Nanobody design against a YgiT-type zinc finger protein

A tyrosine on a loop between a strand and a helix is the landmark of this site, offering a binder both an aromatic ring and exposed backbone. It belongs to a bacterial YgiT-type zinc finger domain-containing protein, and the binder is a 125-residue nanobody. All structures and outcomes here come from computation, not measurement.

Target sequence: MKCLYCDGQMERKLSTYTINRKGFHLYLEEIPAYVCTRCGEKAYDEDEVESIQNMIKKLEEDISKVRATI

Starting nanobody: QVQLVESGGGSVQAGGSLRLSCAASGNISDLYGMGWFRQGPGKEREGVASISTRSGRTYYTDSVKGRFTISQDNAKNTIYLQMNSLKPEDTAMYFCAGSDILPVSPGSSSGYGYWGRGTQVTVSS

The two are predicted to dock like this:
Amino acid sequence: MKCLYCDGQMERKLSTYTINRKGFHLYLEEIPAYVCTRCGEKAYDEDEVESIQNMIKKLEEDISKVRATI
Amino acid sequence: QVQLVESGGGSVQAGGSLRLSCAASGNISDLYGMGWFRQGPGKEREGVASISTRSGRTYYTDSVKGRFTISQDNAKNTIYLQMNSLKPEDTAMYFCAGSDILPVSPGSSSGYGYWGRGTQVTVSS
């Protein structure tokens, strides 16, 4: 599989997904990813993207609820 | 939550140029990807251009390569689409989109979780 950003070869392996948001930092270890051997960019298939994106949205909602309990 | 607002659409004659803007409510460097999608009359929504907002790497669909340029301005939390040499087939509603994670297919809309309301671009012959 070719990297759409730099045309390098993609390697399928486990990697750490990280994101920083106001109010939380998320580290997900051992997440399947495609990693470009030329530029190092990480990309994910559609099922992985959907799952992780839904989890982040749910987390943001829940944090907002906790903060609104005053 | 990230909110996206597009602007810069309008009507232009073939061969003309337009610059679309998409302002985000938070730092766009906190997203992994942003991009532009379009939907023409009676057509499905298609990816046009995307940018990895943390690395600055870009992707373009074949039909716009050499004519369109995506860019970002982190200080204004905005991405842009410079559209040159416009053609009637570029007529569409253009949507800004954002994602917390980069898909392997950056032209796929299913990987984007944040969407603007769209801005209309009309190119007359």

Numbering runs sequentially along each chain, with no antibody scheme. The landmark is target Y44, and the nanobody's CDR3 lies along it, with L102 and V104 hydrogen bonding to it backbone to backbone. CDR1 meets target Y17 and T18, while CDR2 meets L4, Y5, C39 and E41. Each trial edits the template, the best design so far, and is compared with it.

Trial 1 pairs S108Y with Y112S in CDR3, and the modelled interface deteriorates. In the template, S108 hydrogen bonds to target E46, while Y112 has no lasting target contact. The variant has no reliable pose. A bulky ring may fit poorly at 108, or Y112 may support the loop, but the two cannot be separated.

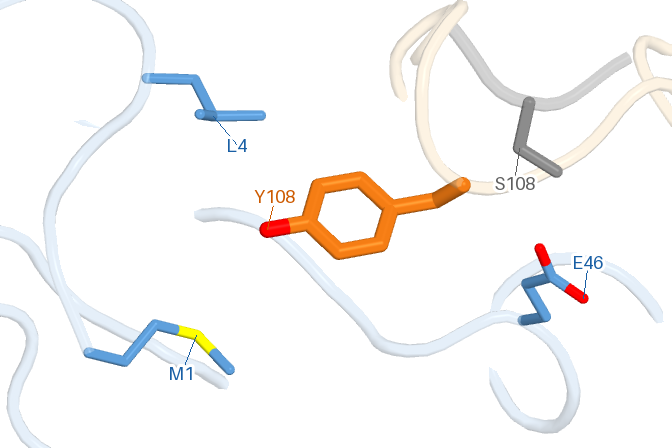
S108Y laid onto the template's pose near target M1, L4 and E46, with the old side chain gray, the new one orange and target residues blue. Only one of the repeated predictions is pictured each time, with dashes for its possible hydrogen bonds; the text follows the consensus of the predictions, so the two can differ.

Trial 2, P106T in CDR3, scores about level with the template. The proline rests against target L4 and Y5, whereas threonine keeps only L4, and binder S29 gains a hydrogen bond to the backbone of target N20. The ring seems dispensable, but the edit is not kept.

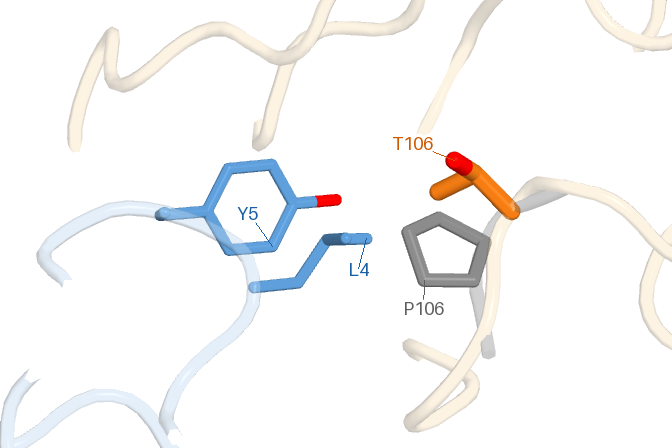
P106T beside target L4 and Y5.

With I101R, trial 3 is predicted to bind more weakly. This CDR3 isoleucine nestles among target Y17, Y44, V49 and I52, and the arginine variant cannot be placed with confidence. A long, charged side chain probably suits that hydrophobic pocket poorly.

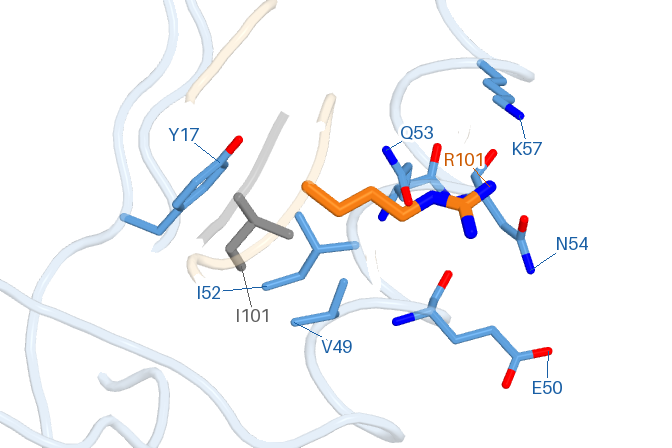
I101R laid onto the template's pose among target Y17, V49, I52 and Q53.

Trial 4 makes G111V in CDR3, and the modelled interaction gets stronger. Glycine only grazes target V49 and Q53, while valine leans against E46. In CDR1, S29 gains a hydrogen bond and packing with target R21, and D30 a hydrogen bond to N20. Valine may help by adding contact surface and limiting the loop's flexibility. G111V joins the template.

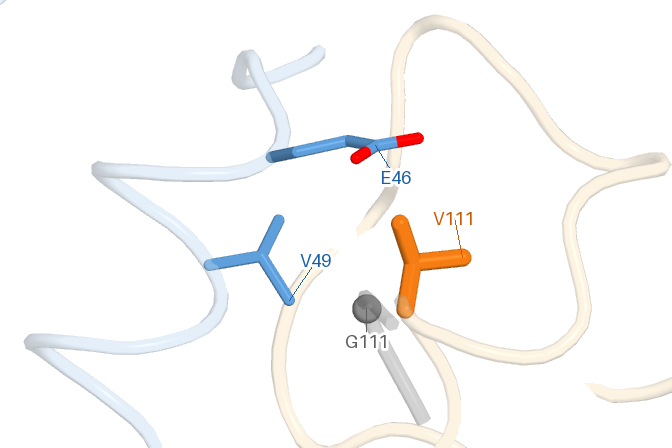
G111V near target E46 and V49.

In trial 5, D100S scores far below the template. This CDR3 aspartate forms a salt bridge with target R21, lies against I19 and I56, and hydrogen bonds through its backbone to Y17. With serine, no dependable pose emerges. Losing the charge that pairs with R21 is a likely cause.

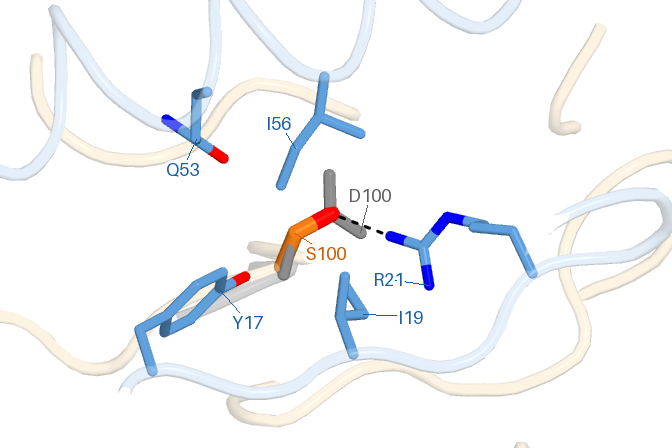
D100S among target Y17, I19, R21, Q53 and I56.

Trial 6 combines Y59Q in CDR2 with L102R in CDR3, and the modelled interface deteriorates. Y59 rests on target L4, which glutamine hardly reaches. L102 lies against target Y5, E41 and A43. Arginine keeps the Y5 contact and the Y44 backbone bond, gives up A43, and adds a salt bridge to E41 and hydrogen bonds to Y5 and the K42 backbone. Binder R57 and D100 also gain hydrogen bonds, while the CDR1 contacts from trial 4 disappear. New polar bonds may not repay lost hydrophobic packing, though either edit could be responsible.

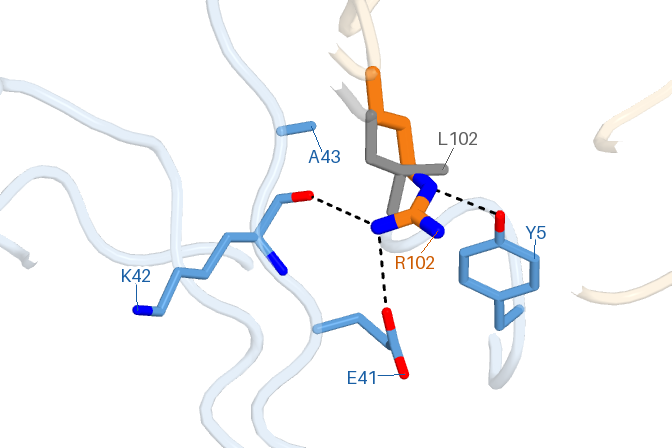
L102R beside target Y5, E41, K42 and A43.

Trial 7, D100E with V104I, is predicted to bind more weakly. Glutamate keeps the salt bridge to target R21, but loses the Y17 and I19 contacts, bonds through its backbone to Q53, and comes close to the like charge of E60. V104 sits among target M1, Y34, A43, Y44 and D45, and isoleucine keeps these and reaches M10. The CDR1 contacts from trial 4 are lost here too. The longer acid looks the likelier culprit, but is not tested alone.

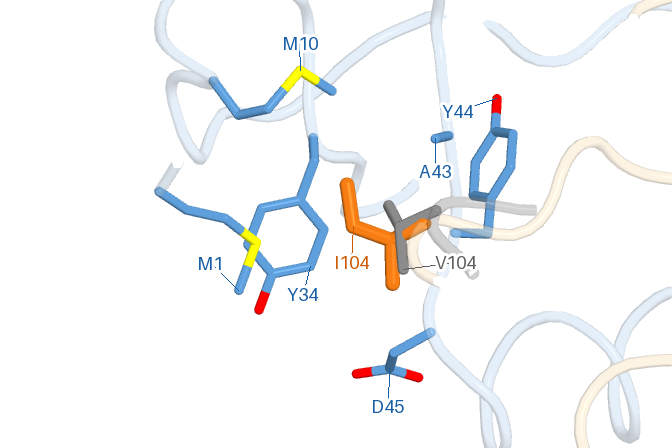
V104I among target M1, M10, Y34, A43, Y44 and D45.

For trial 8, D100E is paired with V111P, and the modelled interaction gets much weaker. No trustworthy pose remains to compare with the template's grip on target R21 and E46. Proline may distort CDR3 and compound a poor fit of the glutamate, though their shares are unknown.

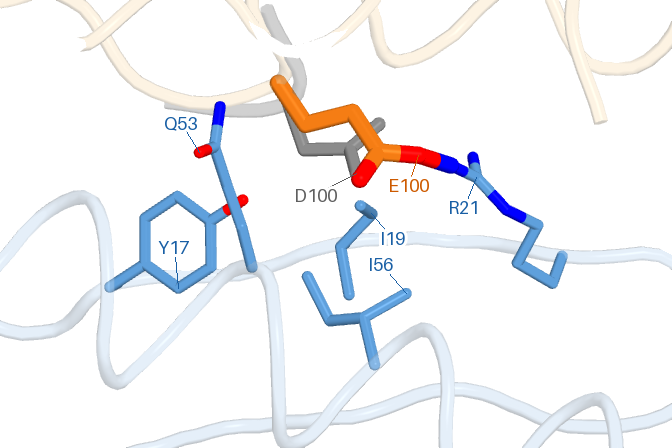
D100E among target Y17, I19, R21, Q53 and I56.

Trial 9 is L102I, which scores far below the template. Leucine fits against target Y5, E41 and A43, yet its isomer yields no convincing pose. Shape seems to matter here: isoleucine branches right beside the backbone, where it may disturb the pairing with target Y44.

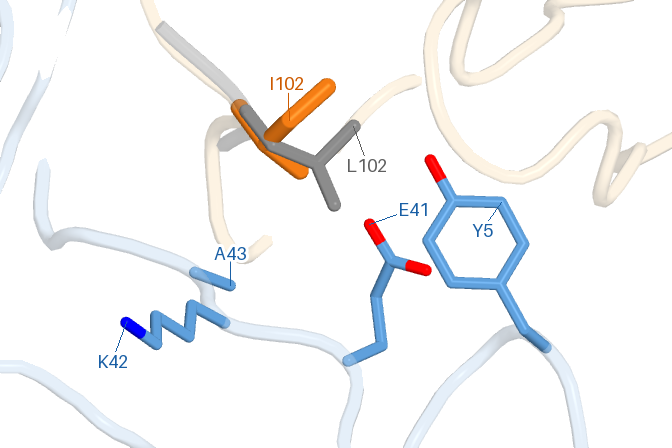
L102I beside target Y5, E41, K42 and A43.

In trial 10, S52G and L102E together make the modelled interface deteriorate sharply. S52 in CDR2 touches target Y5 and hydrogen bonds to E41, and the variant's pose is too uncertain to read. Glycine removes that hydroxyl, while glutamate would put a negative charge beside E41. Either could plausibly do the damage.

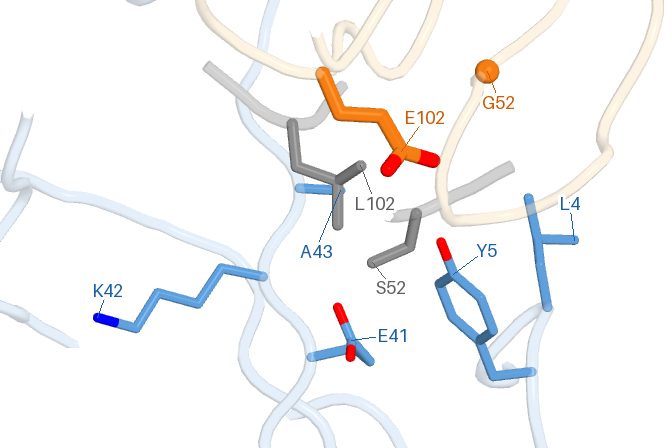
L102E and S52G near target L4, Y5, E41, K42 and A43.

Trial 11 edits CDR1 with S29T and D30Y, and is predicted to bind more weakly. S29 hydrogen bonds to target R21, whereas threonine bonds to the N20 backbone. D30 hydrogen bonds to both the side chain and backbone of N20, but tyrosine only brushes N20 and R21. This polar edge may prefer small polar partners, although neither edit is isolated.

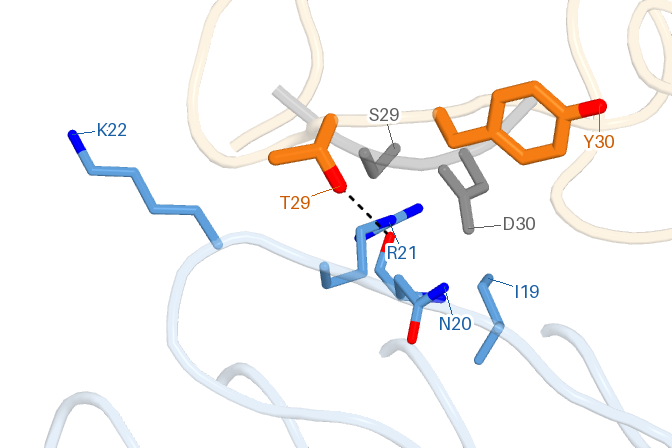
D30Y and S29T beside target I19, N20, R21 and K22.

Trial 12 brings I101L and G107L into CDR3, and the modelled interface improves. L101 touches target Y17, Y44, V49 and I52, just as isoleucine does, and position 107 has no steady target contact before or after. Binder D100 gains packing against target Q53, while the CDR1 contacts from trial 4 vanish, so those appear inessential. The contacts do little to explain the gain, and neither edit can take sole credit. Both join the template.

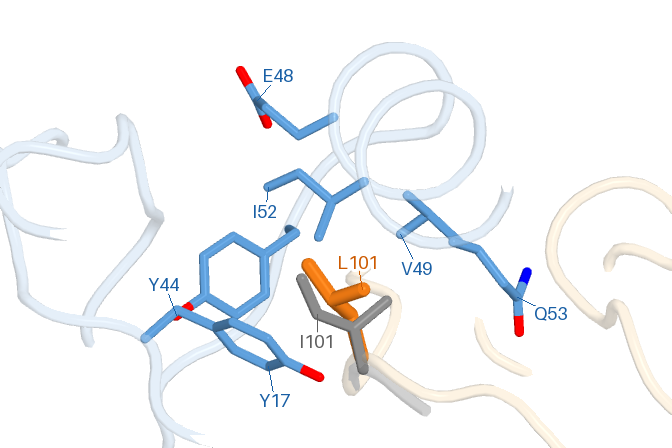
I101L among target Y17, Y44, E48, V49, I52 and Q53.

With S108P, trial 13 scores far below the template. S108 by now has no lasting target contact, and proline merely skims target E46. Binder D30 loses a backbone hydrogen bond to target R21. That seems too little to explain the drop, and proline may instead force an unfavorable shape on CDR3.

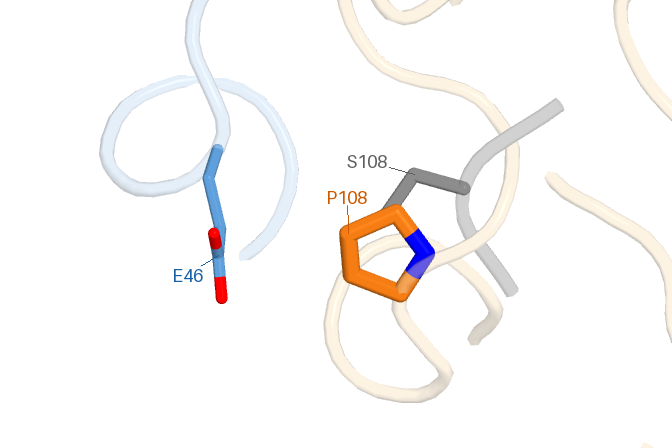
S108P near target E46.

Trial 14, S105D in CDR3, leaves predicted binding essentially unchanged. Serine has no steady target contact, and aspartate only grazes target L4. Binder N27 and S29 gain hydrogen bonds to the target backbone from N20 to K22, while binder S99 loses one to Q53. The position seems peripheral, and the template stays.

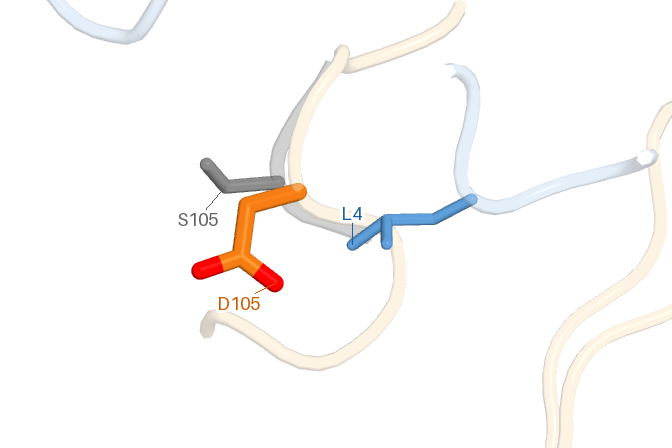
S105D near target L4.

Trial 15 joins P106L to S110R in CDR3, and the modelled interaction gets weaker. Leucine loses proline's contact with target Y5 and scarcely touches L4. Arginine replaces serine's hydrogen bond to target E46 with salt bridges to E46, D47 and E50. CDR2 gains contacts, including a salt bridge from R57 to target D7, but in CDR1 Y32 lets go of target Y17 and T18, and D30 of R21. The binder may be shifting at CDR1's expense, through either edit.

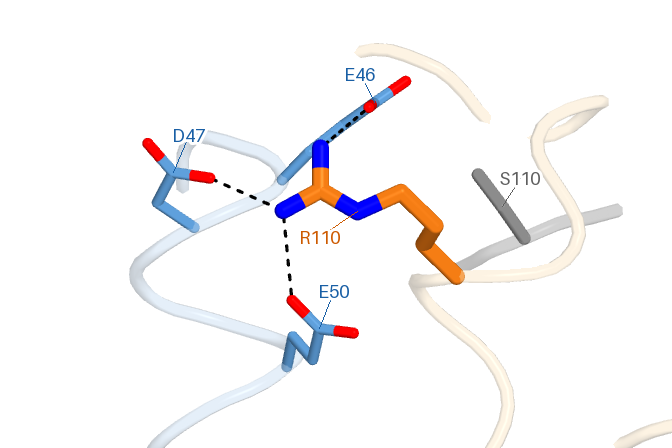
S110R beside target E46, D47 and E50.

In trial 16, Y32E in CDR1 scores below the template. Tyrosine lies against target Y17 and hydrogen bonds to the T18 backbone. Glutamate still touches Y17 but loses that bond, and binder D30 loses its bond to target R21. The ring and its hydroxyl probably help seat CDR1.

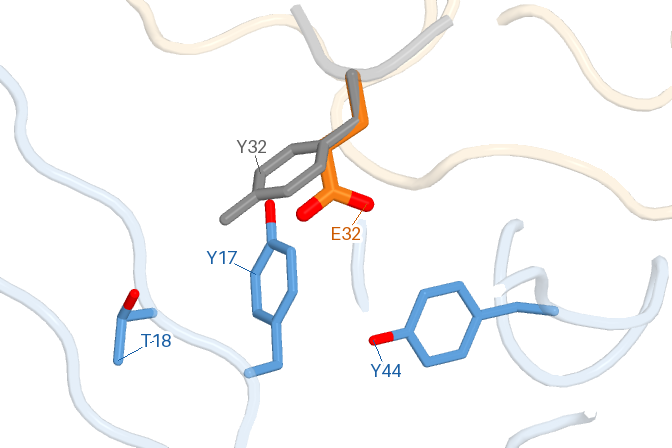
Y32E beside target Y17, T18 and Y44.

The best design is the one from trial 12, carrying I101L, G107L and G111V. It is predicted to bind far more tightly than the start, though its modelled interface is only moderately confident.

Final nanobody: QVQLVESGGGSVQAGGSLRLSCAASGNISDLYGMGWFRQGPGKEREGVASISTRSGRTYYTDSVKGRFTISQDNAKNTIYLQMNSLKPEDTAMYFCAGSDLLPVSPLSSSVYGYWGRGTQVTVSS

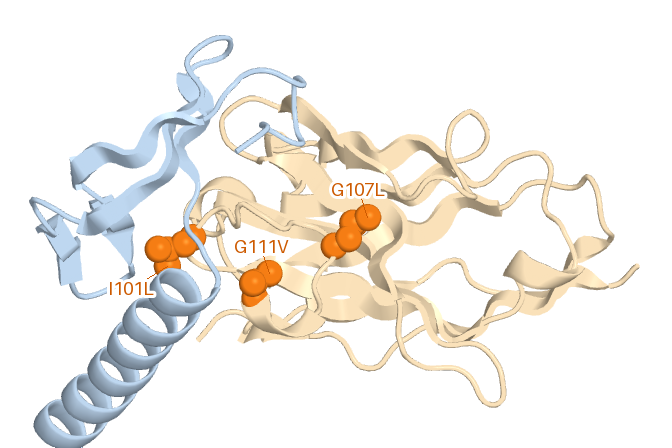
The whole final complex, with the target pale blue, the binder pale orange and side chains that differ from the start as orange spheres.

The predictions favor a CDR3 that pairs with the backbone of target Y44 through positions 102 and 104. Around that pairing they favor aspartate at 100 for target R21, an aliphatic residue at 101 for the pocket of Y17, Y44, V49 and I52, leucine at 102, and valine over glycine at 111 beside E46. The best design also keeps valine at 104 and small hydroxyl side chains facing target E41 and E46, and tyrosine is preferred to glutamate at 32 against Y17 and T18. Positions 105 and 106 tolerate some change.

The predictions disfavor serine at 100, arginine at 101, isoleucine at 102 and proline at 108. Glutamate at 100 or 102, arginine at 102 or 110, and proline at 111 are suspect, though seen only in paired edits. Neither variant with added salt bridges scores above its template, so the models appear to reward a close fit in the core of CDR3 more than extra charge pairs.